The target is the UPF0102 protein LFA_3775 from Legionella.

Target sequence: MITQQTGRVAEKKALAYLQEQGLKLVTCNYSCRLGEIDLIMRDREYLVFIEVRSRTNANYGGGLASITYSKKQKIIKATSHYLLKNRVQDKFPLRFDVISLDGASSSIVWLKDAFGMDY

Starting nanobody, numbered sequentially along its chain: QVQLVESGGGSVQAGGSLRLSCAASGKFSDVDMVGWFRQAPGKEREGVAALLTEEGLTYYADSVKGRFTVSLDNAKNTVYLQMNSLKPEDTALYYCAANPRISLRFLSPSSYSYWGQGTQVTVSA

Co-folded model of the target and the binder:
């Protein structure tokens, strides 16, 4: 069970980490009716859509679990909404990344290009 | 499992207007994306317009921007393509297409699972 405050802390940590890696924030917590994106950032020419995950040893298995089909669909839906709403379809190569934070150790794992998409 | 039927095609002089309709055997609420495509003789099928059914967001090919409008009437379960300022190069067989899920390649034929039979649009000079 993850509280809203715990989720916001994880997102702030992920943002700070990625900014230290040279990425630039476009927006956070983008949502539409059927999906949401935790962070949208620029990494050089890429427009990067980022899922932030926070896990505890009690709630999940070890390592980075793959994003579920249902969660990928929600991310794709929110991405399409963002692209059309902001009129940036076909302006950038797109990338989907995952940041996983272990609450106990505060370690950060950044999986670039965590799932593929066709463009 | 979704059958699509286009109507409203015909002949019109350049500068005229037509409105195409696409009716579905199932609900358009069961698909996330609808598109209009066209194919002129001897040419490849090309995307004209797409609509995301949940939010009503639209995307258009550059060749039709400002002239064509795609819309969905949920009450009538019908998608429309309003075509204004028609040109002879708009002459083609027009298809309605739908997909149960969103693809980020909105105007690619490979993004769509369900297809209508097409309705002919002919624009004379």
């Amino acid at each position: 069970m993850i509280t809203q405050q715990t989720g916001r802390v994880a997102e702030k940590k992920a943002l700070a980490y990625l900014q230290e890696q040279g990425l630039k924030l476009v927006t956070c917590n983008y949502s539409c009716r059927l999906g949401e994106i935790d962070l949208i950032m620029r990494d050089r020419e890429y427009l990067v859509f980022i899922e932030v995950r926070s896990r505890t040893n009690a709630n999940y298995g070890g390592g980075l679990a793959s994003i579920t089909y249902s969660k990928k669909q929600k991310i794709i839906k929110a991405t399409s909404h963002y692209l059309l709403k902001n009129r940036v379809q076909d302006k950038f190569p797109l990338r989907f990344d995952v940041i996983s934070l272990d609450g106990a150790s505060s370690s950060i794992v950044w999986l670039k290009d965590a799932f593929g998409m066709d463009y | 499992q979704v059958q699509l039927v286009e109507s409203g095609g015909g002949s019109v002089q350049a500068g005229g207007s037509l409105r195409l309709s696409c009716a579905a055997s199932g609900k358009f609420s069961d698909v996330d994306m609808v598109g209009w495509f066209r194919q002129a003789p001897g040419k490849e099928r090309e995307g004209v317009a797409a609509l995301l059914t949940e939010e009503g967001l639209t995307y258009y090919a550059d060749s039709v921007k400002g002239r064509f409008t795609v819309s969905l009437d949920n009450a009538k379960n019908t998608v429309y393509l309003q075509m204004n300022s028609l040109k002879p190069e708009d002459t083609a067989l027009y298809y309605c297409a739908a997909n149960p899920r969103i693809s980020l390649r909105f105007l690619s034929p490979s993004s769509y699972s369900y297809w209508g039979q097409g309705t002919q649009v002919t624009v004379s000079a």

All structures and binding effects described here are computed predictions, not measurements.

Problem: L104I+R105L alters the binder's CDR3, where L104 nestles against target I76, T79, S80, F96 and M117, and R105 forms a salt bridge with target D118. Would this mutant be predicted to lose grip?

Solution: Yes, its grip would loosen greatly, and the starting design remains the parent. No reliable binding position emerges. Isoleucine branches nearer the backbone than leucine and may fit poorly, but that effect cannot be separated from the lost charge.

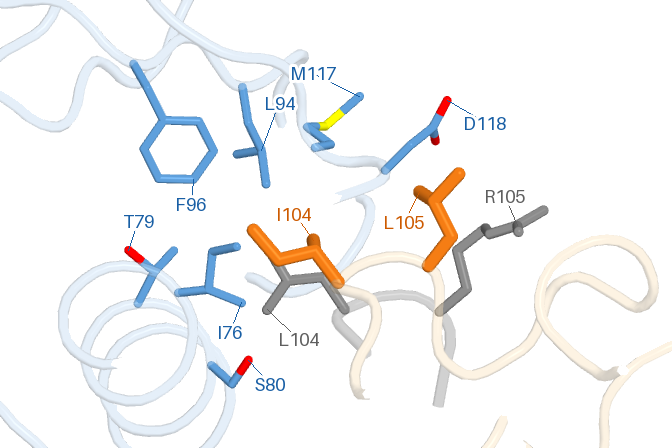
L104I+R105L is shown near target I76, F96 and D118, with old side chains gray, new ones orange and target residues blue. Throughout, dashed lines are the polar contacts of just the one model drawn; some don't hold up in repeat predictions, and the text doesn't count them.

Problem: Binder E55, in CDR2, only grazes target R33 and H81, while R101, in CDR3, hydrogen-bonds to target Y69 and rests on Y69 and Q73. How does E55D+R101S alter recognition?

Solution: Predicted recognition worsens. D55 gains a hydrogen bond to target H81, but S101 makes no lasting contact. The binder shifts, and its Y59 lets go of target Q89 and D90. Removing the long arginine may cost more than the aspartate returns.

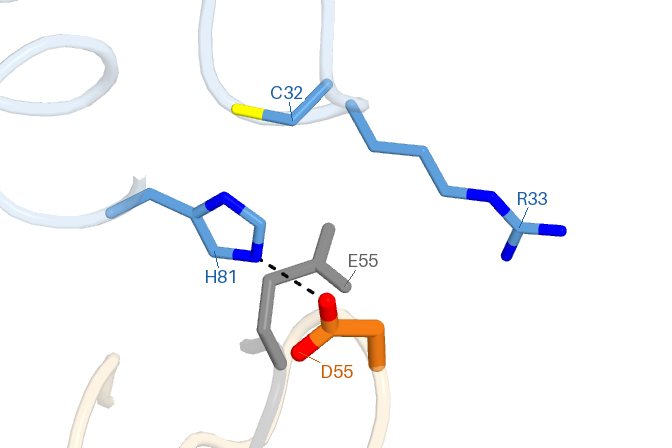
E55D is shown with target C32, R33 and H81.

Problem: Binder L57, in CDR2, lies against target H81 and L84, and R105 pairs with target D118. Is modelled binding worse or better with L57D+R105V?

Solution: Far worse, with no trustworthy placement on the target. Aspartate brings a charge beside a hydrophobic leucine, and valine cannot form a salt bridge, so either change could contribute.

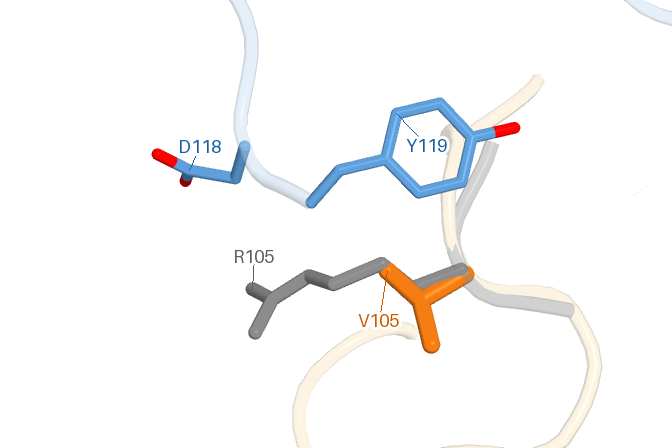
R105V is overlaid on the parent's pose beside target D118 and Y119.

Problem: E55N+F106P replaces the binder's lightly engaged E55 and its CDR3 F106, whose ring covers target S80, L84 and Q89. What happens to predicted binding?

Solution: It gets much weaker, and the arrangement of the complex becomes uncertain. Proline removes the aromatic surface and restricts the backbone, a plausible cause, although asparagine may share the blame.

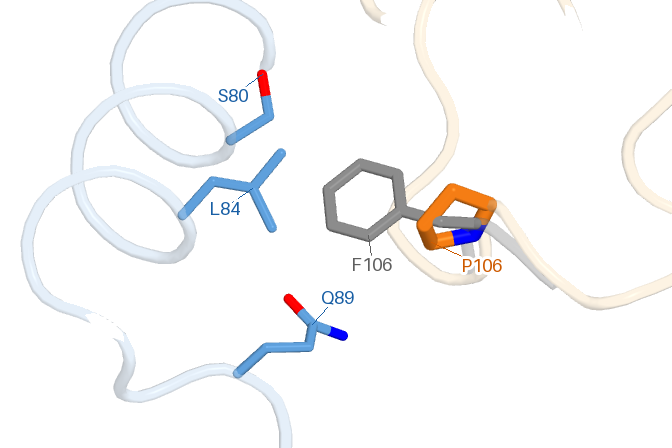
F106P is overlaid on the parent's pose near target S80, L84 and Q89.

Problem: E55H changes only the glutamate that brushes target R33 and H81. Is this mutant expected to bind worse?

Solution: No, better, and it becomes the parent. H55 packs against target L34 and H81 and hydrogen-bonds to target S80. Histidine probably suits this partly polar site because it combines a flat packing surface with hydrogen-bonding nitrogens.

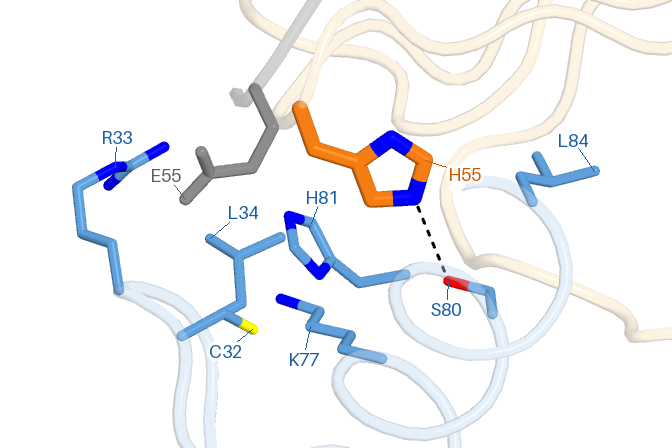
E55H is shown among target R33, L34, S80 and H81.

Problem: Binder Y59, in CDR2, leans on target L84 and Q89 and hydrogen-bonds to target D90. Would Y59R lose grip?

Solution: Yes, its predicted grip would loosen sharply, leaving no dependable binding position. Arginine could in principle pair with the target's aspartate, but a flexible, charged chain seems a poor substitute for a rigid ring that packs while positioning a hydroxyl.

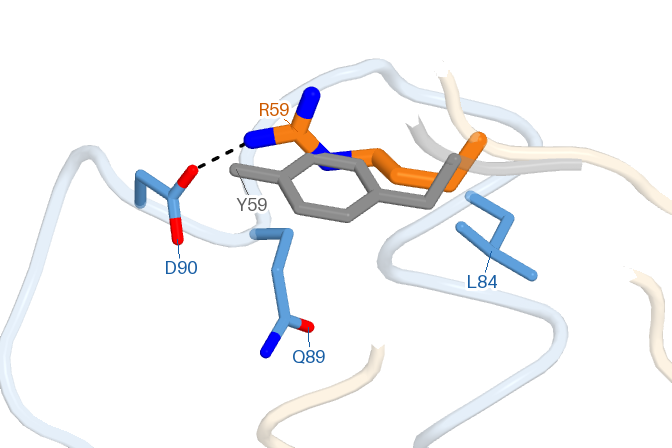
Y59R is shown with target L84, Q89 and D90.

Problem: Binder R101 hydrogen-bonds to target Y69, and F106 sits over target S80, L84 and Q89. How does R101A+F106L alter recognition?

Solution: Computed recognition worsens greatly, and no clear docking emerges. Alanine cannot make the side-chain hydrogen bond, and leucine, though hydrophobic, lacks phenylalanine's broad face. Either loss, or both, may be responsible.

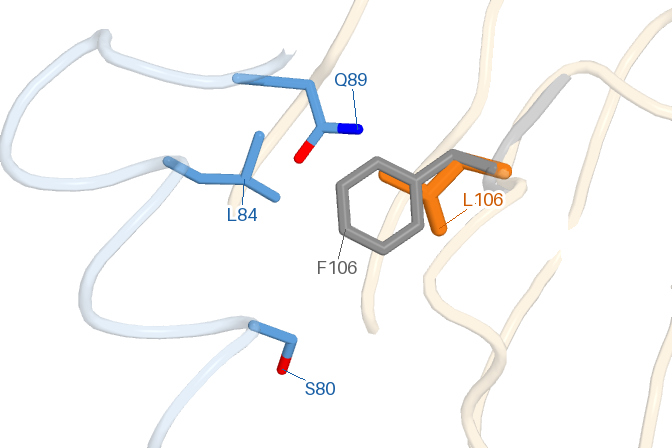
F106L is overlaid on the parent's pose beside target S80, L84 and Q89.

Problem: Binder L104 contacts target I76, T79, S80 and F96, while its backbone hydrogen-bonds to target Q89. Is predicted binding worse or better with L104R?

Solution: Far worse, and the binder cannot be placed with confidence. This single change shows that position 104 matters in itself. The likely difficulty is fitting a long, charged side chain into a largely hydrophobic site.

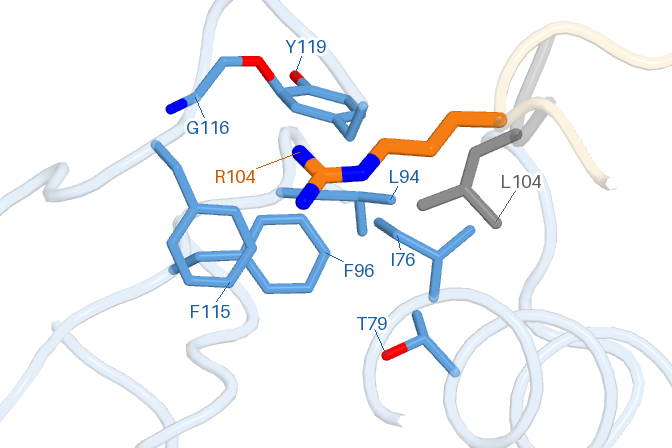
L104R is overlaid on the parent's pose among target I76, T79, L94 and F96.

Problem: Binder M33, in CDR1, has no consistent target contact, while I102, in CDR3, touches target I76, K77 and S80. What happens to binding with M33I+I102L?

Solution: It is predicted to improve, and both changes join E55H in the parent. I33 still makes no lasting contact, L102 keeps target I76 and K77 but not S80, and binder R101 now also packs against target Y69. These small differences do not clearly explain the gain, and neither change can be credited alone.

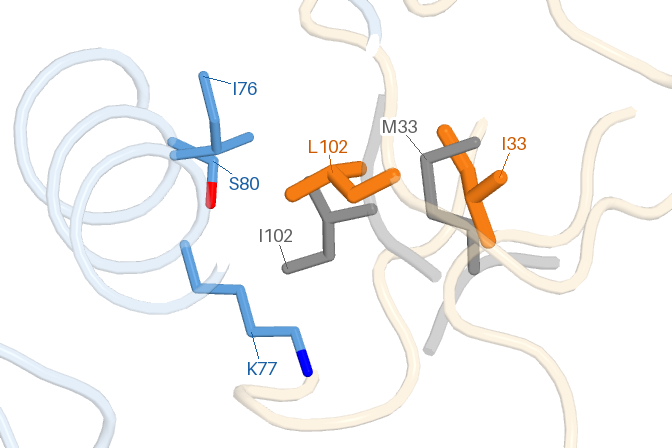
M33I+I102L is shown with target I76, K77 and S80.

Problem: Binder E54, in CDR2, rests on target L34 and K77, forms a salt bridge with that lysine and makes a backbone hydrogen bond to target R33. Is E54D expected to bind worse?

Solution: No, about equally, so the parent keeps E54. The shorter D54 retains the salt bridge and the contact with target L34 while giving up the rest, which suggests that the retained interactions matter most here.

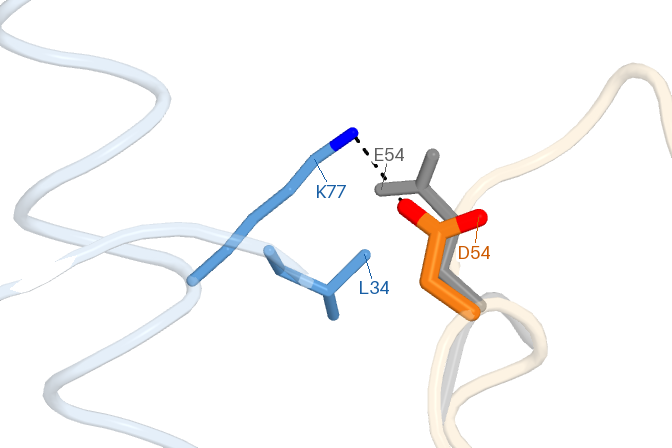
E54D is shown beside target L34 and K77.

Problem: L52F+L104Y enlarges two binder leucines: L52, in CDR2, which touches target L84, and L104, which meets the patch around target I76 and F96. Would this mutant lose grip?

Solution: Yes, its modelled grip would be far looser, with no convincing bound arrangement. Aromatic rings may crowd spaces that suit leucine, though the two effects cannot be separated.

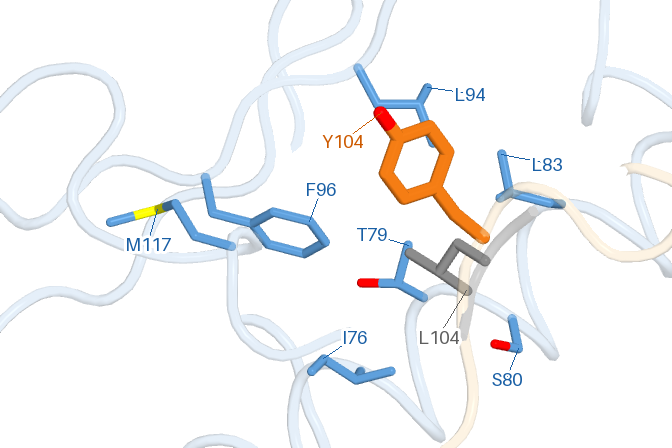
L104Y is shown among target I76, L83, L94 and F96.

Problem: Binder Y59 now packs against target L84, Q89 and D90 and still hydrogen-bonds to D90. How does Y59K alter recognition?

Solution: Predicted recognition deteriorates badly. K59 forms a salt bridge with target D90, but the ring's packing disappears, as does the hydrogen bond from binder H55 to target S80. As with arginine, a complementary charge apparently cannot replace tyrosine's fit.

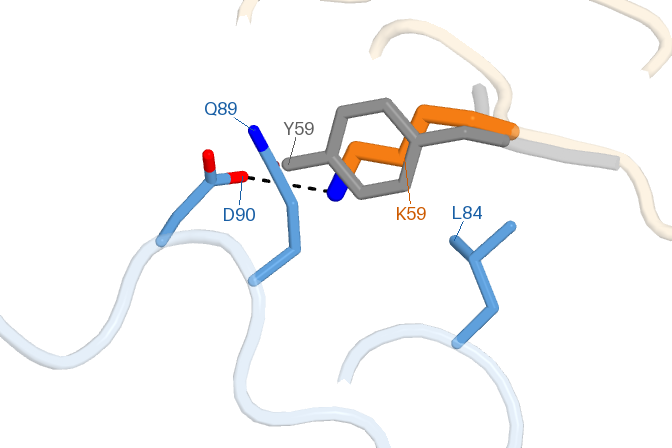
Y59K is shown with target L84, Q89 and D90.

Problem: Binder L57 lies along target H81, L84 and K85, and S103, in CDR3, hydrogen-bonds to target D118. Is computed binding worse or better with L57M+S103Y?

Solution: Better, and both changes enter the parent. M57 keeps the same neighbours, while Y103 packs against target Y119. Binder L104 trades its contact with target M117 for packing and a backbone-to-backbone hydrogen bond with Y119. This new attachment may explain the gain, though neither change is tested alone. Binder R105 loses its salt bridge to target D118, so that pairing appears dispensable here.

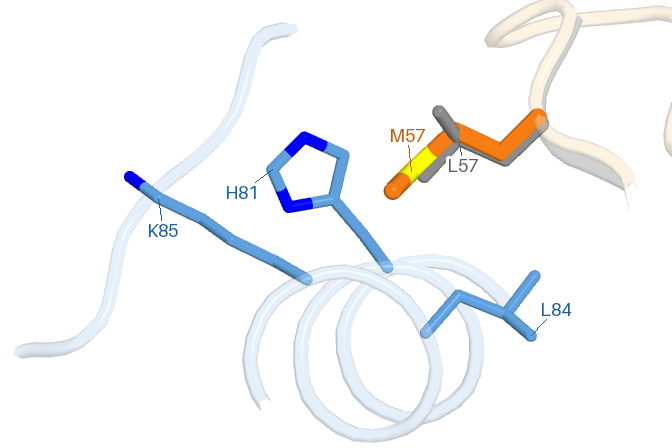
L57M is shown alongside target H81, L84 and K85.

Problem: Binder L104 is now surrounded by target I76, T79, S80, L94, F96 and Y119. What happens to predicted binding with L104H?

Solution: It gets much weaker, and no well-defined complex results. Histidine's polar, flat ring probably matches this hydrophobic pocket poorly in both chemistry and shape.

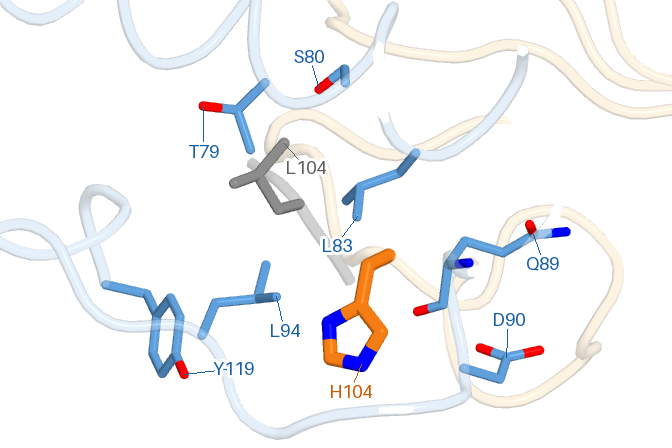
L104H is shown near target T79, S80, L94 and Y119.

Problem: L104W+F106I replaces the binder's leucine in that pocket and its phenylalanine on target S80, L84 and Q89. Is this mutant expected to bind worse?

Solution: Yes, far worse, with its position on the target unresolved. Tryptophan may overfill the pocket, while isoleucine may cover too little of the neighbouring surface. Staying hydrophobic is apparently not enough.

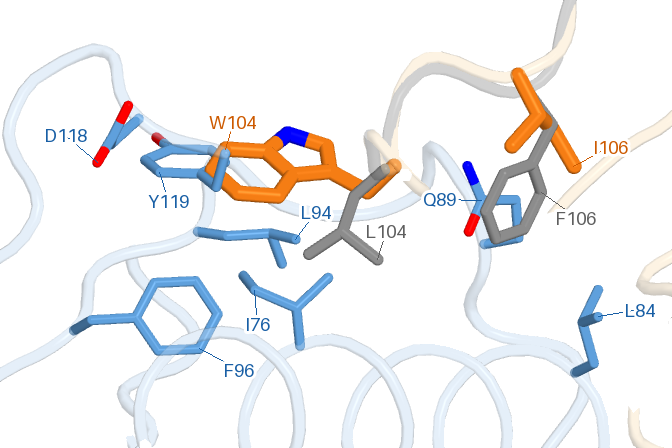
L104W+F106I is overlaid on the parent's pose near target I76, L84, F96 and Y119.

Problem: Binder H55 touches target L34 and H81 and hydrogen-bonds to target S80, while L102 rests on target I76 and K77. Would H55L+L102F lose grip?

Solution: Yes, its predicted grip would slacken greatly. L55 keeps only target L34. F102 adds a contact with target S80, but binder E54, Y59 and R101 each lose some packing. Losing histidine's interactions is a plausible cause, though the bulkier F102 may also disturb the fit.

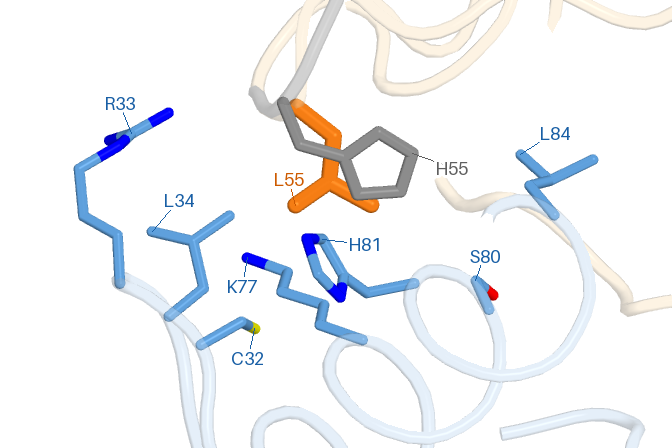
H55L is shown among target L34, S80, H81 and L84.

Problem: Besides filling its pocket, binder L104 uses its backbone to hydrogen-bond with target Q89 and Y119. How does L104P alter recognition?

Solution: Modelled recognition is far poorer, and no credible docking remains. Proline has a shorter reach and no backbone amide hydrogen, so it probably undermines packing and hydrogen bonding together.

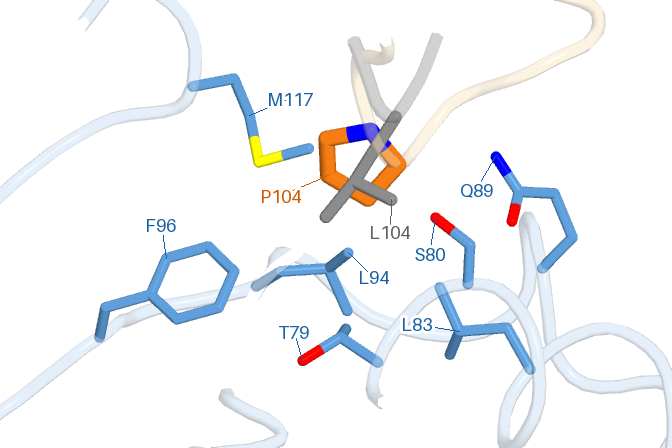
L104P is shown with target T79, Q89, L94 and F96.

Problem: Binder R101 contacts target Y69 and Q73, and L102 contacts target I76 and K77. Is predicted binding worse or better with R101Y+L102V?

Solution: Far worse. The binder docks differently: Y101 packs against target R53, R55 and A65 and hydrogen-bonds to R55 and the G63 backbone, while V102 pairs backbones with target S54. These contacts probably reflect loss of the original fit, which either change could cause.

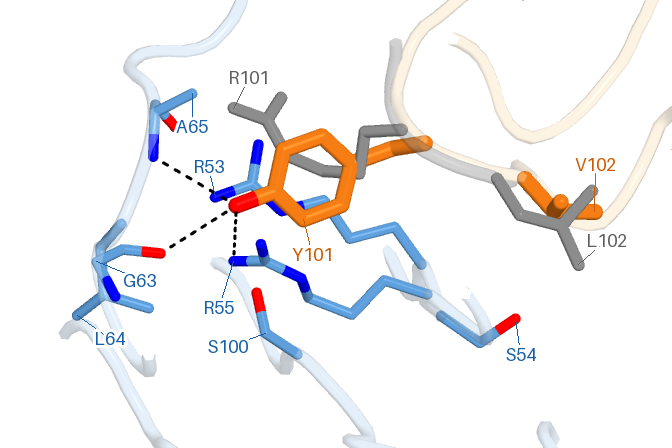
R101Y+L102V is shown near target R53, S54, R55 and A65, with the parent overlaid on the new pose.

The best design carries M33I+E55H+L57M+I102L+S103Y and is predicted to bind far better than the start, with a confidently modelled interface.

Final sequence: QVQLVESGGGSVQAGGSLRLSCAASGKFSDVDIVGWFRQAPGKEREGVAALLTEHGMTYYADSVKGRFTVSLDNAKNTVYLQMNSLKPEDTALYYCAANPRLYLRFLSPSSYSYWGQGTQVTVSA

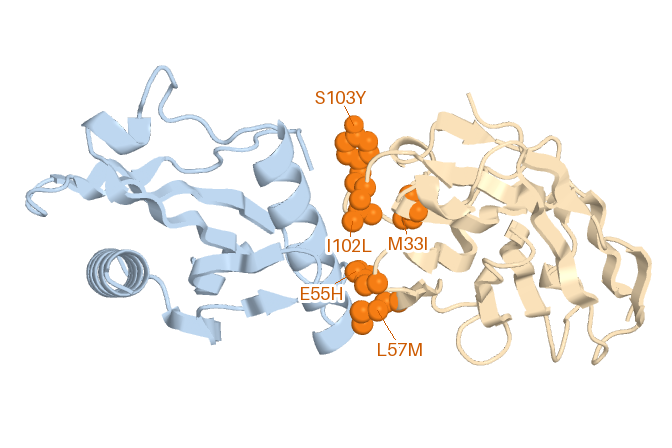
The final complex is shown with the target pale blue, the binder pale orange and side chains that differ from the start as orange spheres.

The predictions favor a binder anchored by leucine at 104, with its side chain among target I76, L94 and F96 and its backbone bonded to target Q89 and Y119. Around target L84, they favor the binder's aromatic Y59 and F106, alongside leucine at 52 and methionine or leucine at 57. Histidine suits binder position 55, where it both packs and hydrogen-bonds. I33 with L102, and M57 with Y103, are supported as pairs.

Among polar contacts, the favored design keeps binder R101 against target Y69, and the acidic binder residues 32 and 54 facing target K77, with glutamate or aspartate serving at 54. The clearest things to avoid are arginine, histidine or proline at 104 and a positive charge in place of Y59. Isoleucine or large aromatics at 104, and replacements of R101 or F106, also look unfavorable, though that evidence comes only from combined changes.